# Editing a minibinder against arsenate reductase

The target is arsenate reductase from Pseudomonadota.

Target sequence: MDKMLTIYGIKNCNTMKKAMVWLDQHNVAYDFHDYKKLNISEETLREWAGQVDWTVLLNKAGTTFRRLPQEDKEELTQEKAISLMEQHPSLIKRPVVAQGGKILSIGFKEEEYKKLF

Starting minibinder: SNYTAKELIEMALKTIVEVEAIFKEESAKLDLKTEKDRDNYQELAGDSQNLMADAKERLAEAKAQ

A model of the two together, with the target as the first chain:
Amino acid sequence: MDKMLTIYGIKNCNTMKKAMVWLDQHNVAYDFHDYKKLNISEETLREWAGQVDWTVLLNKAGTTFRRLPQEDKEELTQEKAISLMEQHPSLIKRPVVAQGGKILSIGFKEEEYKKLF
Amino acid sequence: SNYTAKELIEMALKTIVEVEAIFKEESAKLDLKTEKDRDNYQELAGDSQNLMADAKERLAEAKAQ
Repeated sequence: MDKMLTIYGIKNCNTMKKAMVWLDQHNVAYDFHDYKKLNISEETLREWAGQVDWTVLLNKAGTTFRRLPQEDKEELTQEKAISLMEQHPSLIKRPVVAQGGKILSIGFKEEEYKKLF
Repeated sequence: SNYTAKELIEMALKTIVEVEAIFKEESAKLDLKTEKDRDNYQELAGDSQNLMADAKERLAEAKAQ
């Protein structure tokens, strides 16, 4: 269906579980795109960075970022961040909900979901 | 990847130790009365859960050998 939502993220994460449970409970149809099974291309990440600032997409608060070599964490640019996120999908903020390639939301907050869906 | 069972176990244990240490240290810095730090906690916890799942998968692969 041309109105199908896609929710992107990583399956084994409480925030993802909360988001998908909310969508299920509210009868919102969606496809789940598991970053770890399906990967995500730099082309898609660049497309997203054209819609939101790449700094919104990059998960610097997570454990994966803290484990990166210091050189990788310094002097971040959009292209460097896109490369890191492609190599390490857990560096991508989650959930990302999109429809037809347009980002509708990043992260899970119930009040935002109530307004959007 | 052609890792031996011993290598997979060592990689998994190293991941577990590192993730637990980072989570403990970084979560202690957060003030959960603020929305910013609640958001950061969610990202920290979620990524830690993800990496623990990776370690579990490596242990399962080692057991299958």

All structures and binding outcomes described here are computational predictions, not measurements.

## G46D

G46D ranked higher than the starting design and became the template, the running best on which further edits were made. The glycine, in binder helix 2, had only grazed target N12, C13 and R94. Aspartate lay against target C13 and hydrogen-bonded to the N14 and T15 backbone and the T15 side chain. Backbone NH groups at the start of a helix suit a carboxylate, which probably explains the gain.

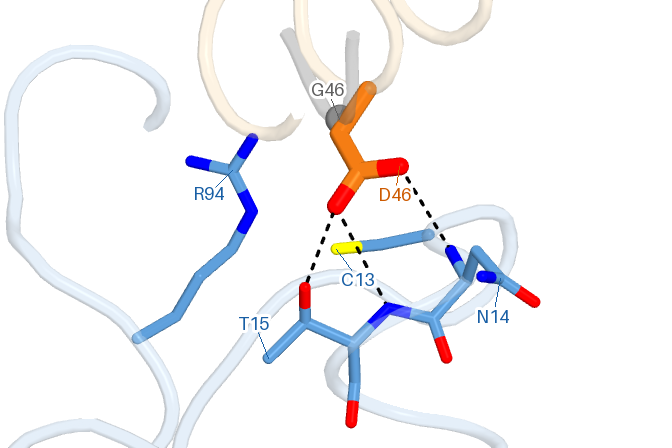
G46D beside target C13, N14, T15 and R94, with the old side chain gray, the new one orange and target residues blue. Only one of the repeated predictions is pictured each time, with dashes for its possible hydrogen bonds; the text counts only contacts that most of the models share.

## V19L/D47N

With V19L/D47N the ranking hardly moved, so the template stayed. In helix 1, residue 19 shifted its packing from target T63 to R67. In helix 2, asparagine preserved the aspartate's hydrogen bonds to target T63 and T64, suggesting that these matter more than the charge.

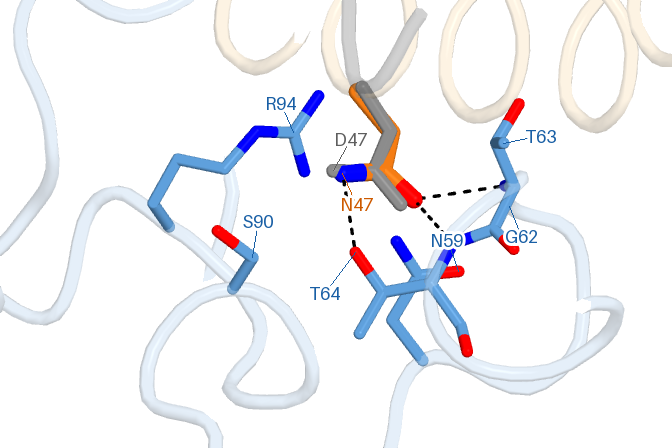
D47N near target G62, T63, T64 and R94.

## E26D/S48L

E26D/S48L underperformed badly in silico and was dropped. Binder E26, in helix 1, had formed a salt bridge with target R66, while S48, in helix 2, had hydrogen-bonded to target T63. The candidate could not be placed reliably, leaving it unclear whether the shorter acid, the bulkier leucine or both were responsible.

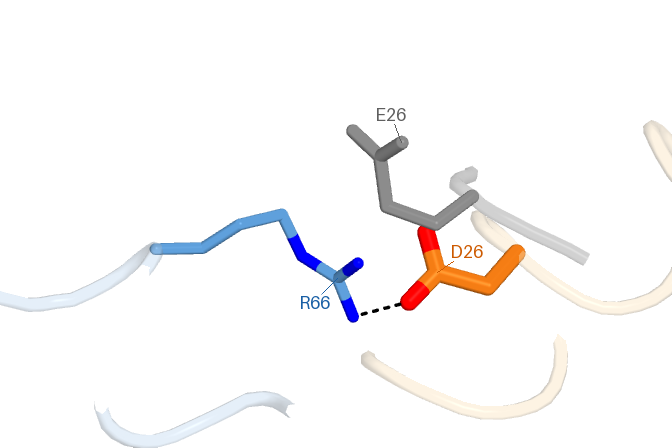
E26D shown with target R66.

## E18Q/E43D

E18Q/E43D ranked level with the template and was not kept. In helix 1, glutamine replaced a salt bridge to target R67 with a hydrogen bond. In helix 2, the shortened acid switched its salt bridge from target R94 to K93. These exchanges may have roughly balanced.

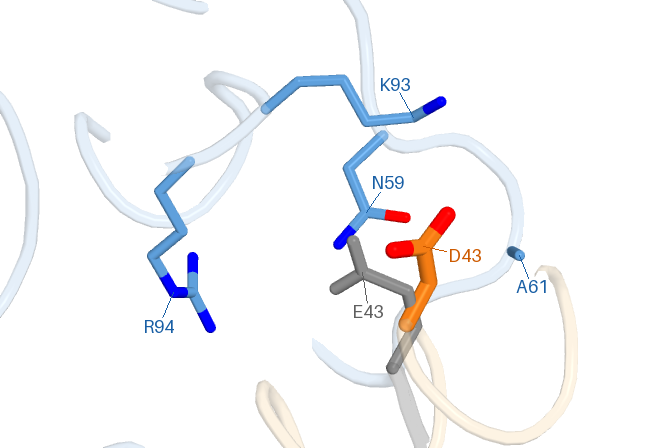
E43D among target N59, A61, K93 and R94.

## V19Y

V19Y was predicted to diminish binding, and valine stayed. Tyrosine rested against target R67 instead of T63, and binder I22 lost its packing with target R66. Leucine had made the same switch of partner in a neutral candidate, so the ring's bulk is the likelier problem.

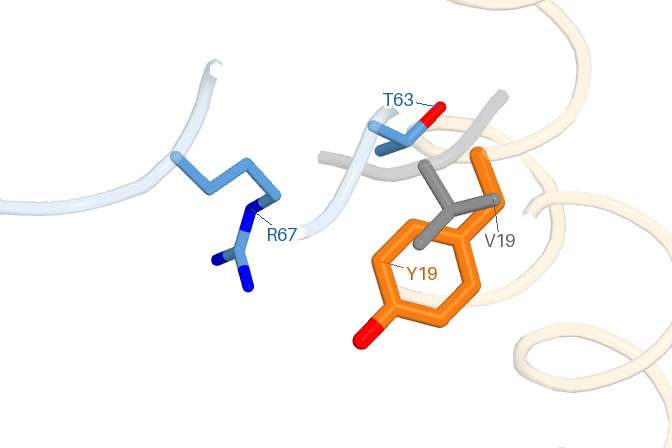
V19Y next to target T63 and R67.

## E26Q/E43W

The modelled interface improved with E26Q/E43W, making this candidate the template. Binder Q26 still lay along target R66, with a hydrogen bond replacing the salt bridge. Residue 43 gave up polar contacts with target N59 and R94 to settle against K93 and G107. A lysine's long aliphatic stem is a plausible seat for an indole, although neither edit was tested alone.

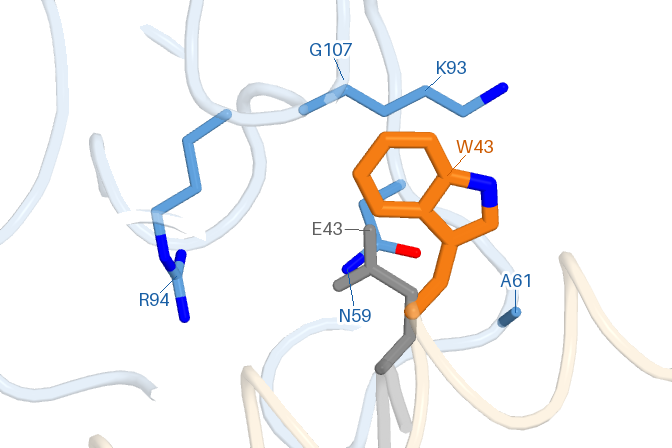
E43W with target N59, K93, R94 and G107.

## D47R/Q49N

D47R/Q49N ranked far lower and was discarded, with no trustworthy binding mode. Binder D47 had hydrogen-bonded to target T63 and T64 and paired with R94, while Q49, also in helix 2, had reached target C13 and N14. Arginine probably suited the aspartate's site in neither size nor charge, but the shortened amide may have contributed.

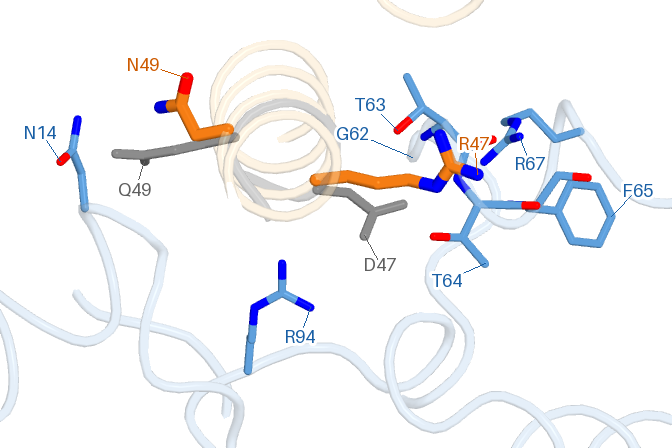
D47R/Q49N laid onto the earlier design's pose, near target N14, T63, T64 and R94.

## N50D

N50D underperformed the template and was set aside. This helix 2 residue kept its contacts with target I10 and S90, and its hydrogen bond to K36 became a salt bridge. However, binder D47 lost its salt bridge to target R94. Another acid near binder D46 and D47 may have been unhelpful in this template, though the contacts do not settle it.

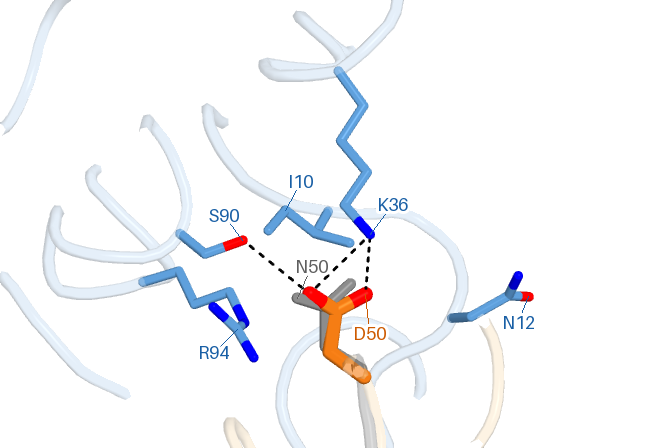
N50D beside target I10, K36, S90 and R94.

## Q49M

Q49M left predicted binding essentially unchanged, so the template kept glutamine. Methionine lay against target N12, giving up packing with C13 and hydrogen bonds to N14. Binder D46 regained a hydrogen bond to the target N14 backbone, perhaps compensating.

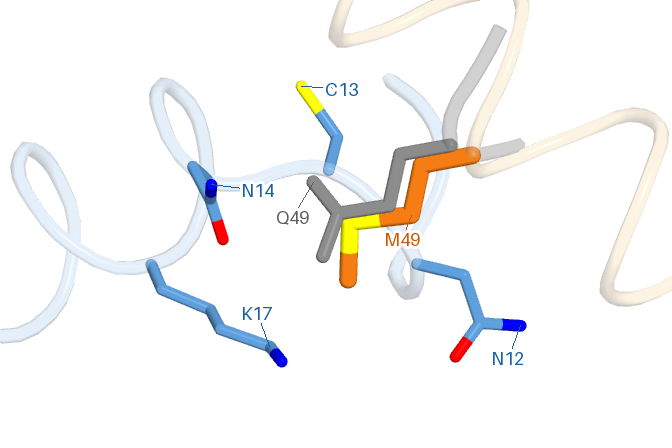
Q49M near target N12, C13, N14 and K17.

## D47L/S48Y

The modelled interface deteriorated sharply with D47L/S48Y, which was rejected. No dependable complex emerged. A leucine side chain cannot accept the hydrogen bonds that binder D47 received from target T63 and T64, and tyrosine may have crowded the same spot, where binder S48 had met target T63. Either could account for the drop.

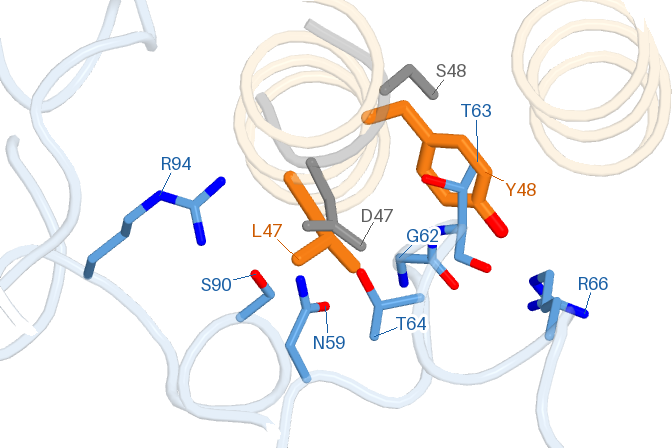
D47L/S48Y laid onto the earlier design's pose, by target G62, T63, T64 and R66.

## Q49R

Q49R made no appreciable difference to the ranking and was not adopted. Arginine only brushed target N14, whereas glutamine had hydrogen-bonded to it and touched C13. Those hydrogen bonds apparently contributed little overall.

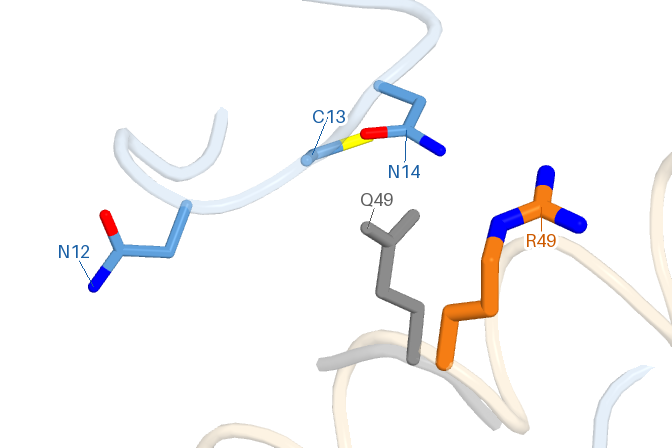
Q49R alongside target N12, C13 and N14.

## N40Y/N50W

N40Y/N50W, both in helix 2, performed on a par with the template, which stayed. Binder Y40 remained against target A61 and added a hydrogen bond to R66. Binder W50 covered target I10, S90 and R94 but gave up hydrogen bonds to K36 and S90. The added contacts may merely have offset the lost ones.

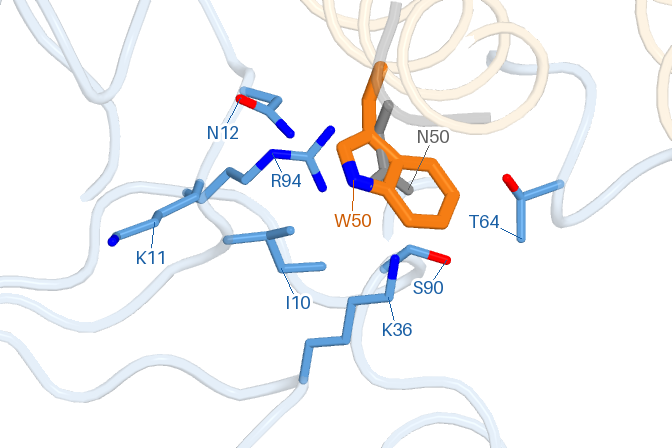
N50W among target I10, K36, S90 and R94.

## L44W

L44W ranked lower and was dropped. The helix 2 leucine had skimmed target A61, G62 and T63. Tryptophan made firmer contact with A61, but binder Q26 lost hold of target R66, and binder I22 of target R67. The large ring may have disturbed how helix 1 met these arginines.

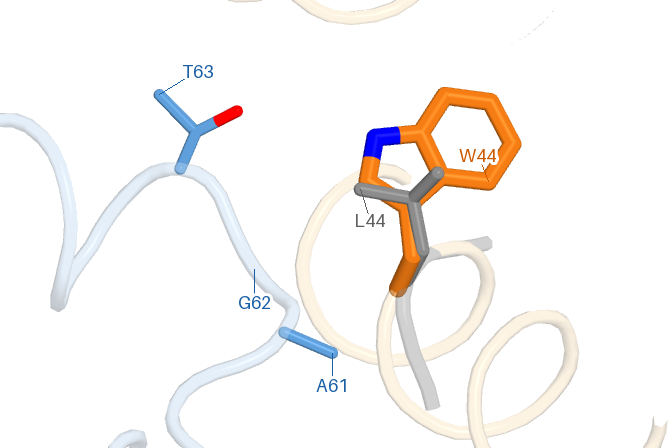
L44W by target A61, G62 and T63.

## L30Y/S48D

L30Y/S48D outperformed the template in silico and replaced it. In the binder's loop, L30 had made no lasting target contact, and Y30 only grazed target A61 and R66. Residue 48 lost its backbone hydrogen bond to target T63. Elsewhere, binder N50 gained a backbone-to-backbone hydrogen bond with target N12. The edited residues' contacts do not explain the gain, and neither edit can be credited alone.

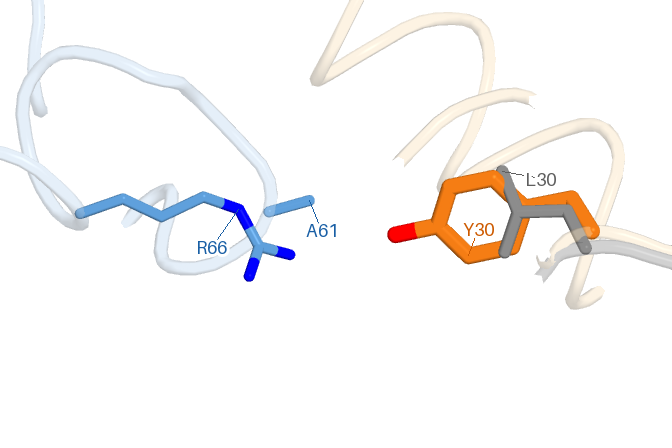
L30Y near target A61 and R66.

## E18Q/N50L

Predicted binding diminished with E18Q/N50L, so neither edit was kept. Residue 18 again traded its salt bridge to target R67 for a hydrogen bond. Binder L50 still touched target I10 but lost the hydrogen bonds to N12 and K36, and binder D54 lost its salt bridge to that lysine. Since E18Q had appeared in a neutral candidate, leaving target K36 without these partners is a plausible cause.

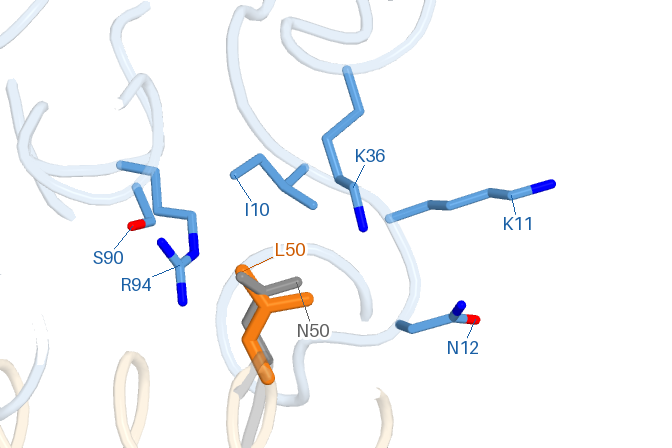
N50L with target I10, N12 and K36.

## Q26E/Q49S

Q26E/Q49S ranked below the template and was discarded. Glutamate restored the salt bridge to target R66, but serine scarcely reached target N12 and lost glutamine's contacts with C13 and N14. Binder N50 also lost its backbone bond to target N12. That region may have loosened, although the edits' effects cannot be separated.

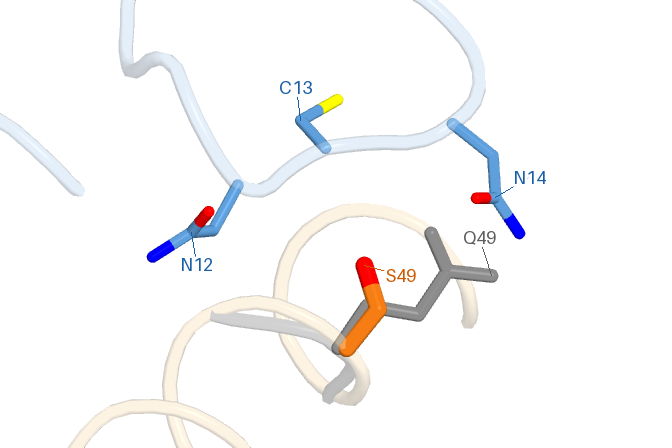
Q49S beside target N12, C13 and N14.

## Q49M on the L30Y/S48D template

Tried again, Q49M was predicted to boost binding and entered the template. Methionine lay across target N12 and C13, where glutamine had contacted C13 and N14, and binder D46 again recovered its bond to the target N14 backbone. In the earlier, neutral candidate, methionine had packed only against N12, so the changed background may have seated it better.

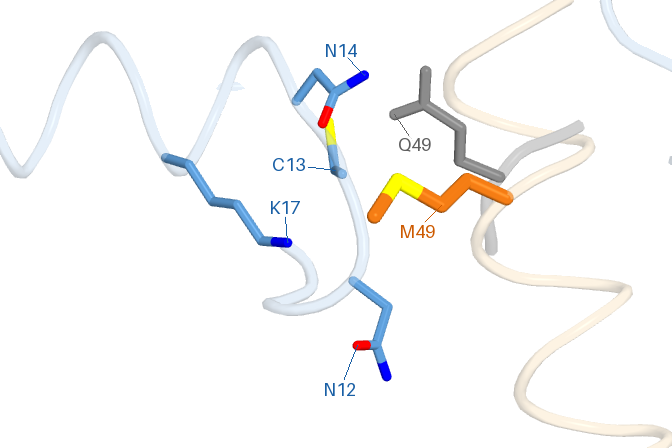
Q49M with target N12, C13, N14 and K17.

## D47S

D47S caused a large deterioration in the modelled interface, and aspartate stayed. Serine kept contact with target G62 and the T63 backbone but lost the hydrogen bonds to T64, probably because it is too short to span both threonines. This single edit gave the clearest evidence that binder position 47 is an anchor.

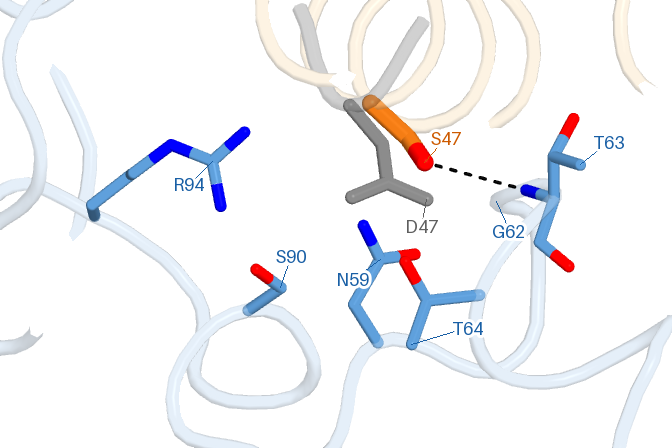
D47S next to target G62, T63 and T64.

## K33S/N50D

K33S/N50D ranked about the same and was not carried forward. Binder loop residue 33 made no persistent target contact in either form. Binder D50 kept the contacts with target I10 and N12, formed a salt bridge with K36 and hydrogen-bonded to S90. N50D alone had ranked lower earlier, so either the newer template or K33S may have absorbed its cost.

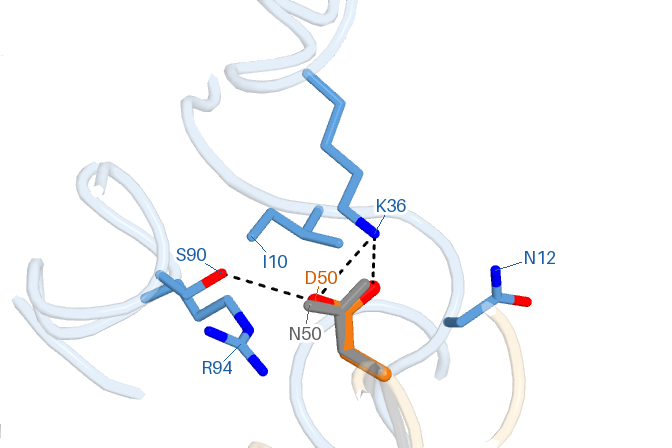
N50D near target I10, N12, K36 and S90.

## The best design and what the target favors

The best design carried E26Q/L30Y/E43W/G46D/S48D/Q49M. It ranked far higher than the start, with a confidently predicted interface.

Final sequence: SNYTAKELIEMALKTIVEVEAIFKEQSAKYDLKTEKDRDNYQWLADDDMNLMADAKERLAEAKAQ

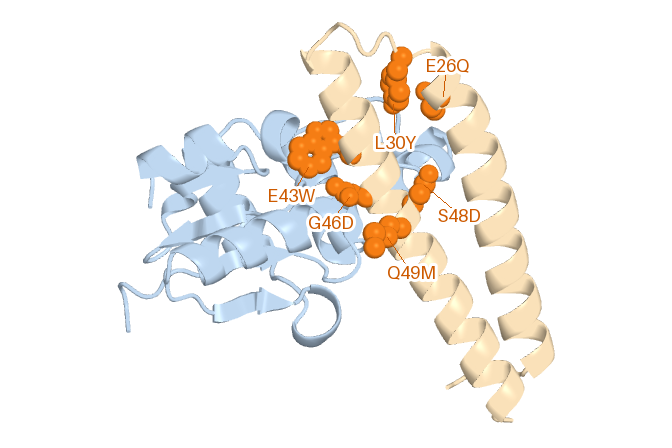
The whole final complex, with the target pale blue, the binder pale orange and side chains that differ from the start as orange spheres.

The predictions favor short hydrogen-bond acceptors at the center of binder helix 2: aspartate at 46 for target N14 and T15, and aspartate, or possibly asparagine, at 47 for target T63 and T64. Around them, they favor tryptophan at 43 against target K93 (introduced together with Q26), methionine at 49 against target N12 and C13 in the final background, and asparagine at 50 for target K36.

Further out, binder E18, I22 and Q26 met target R66 and R67, while binder acids E35 and D39 paired with target K109, and D54 with target K36. Binder Y30 and D48 were favored as a pair, for unclear reasons.

The predictions argue against serine at binder position 47, and probably arginine or leucine there too. They also disfavor tyrosine at 19 and tryptophan at 44 and, less certainly, bulky residues at 48 and leucine at 50. An added salt bridge was not enough on its own to improve predicted binding.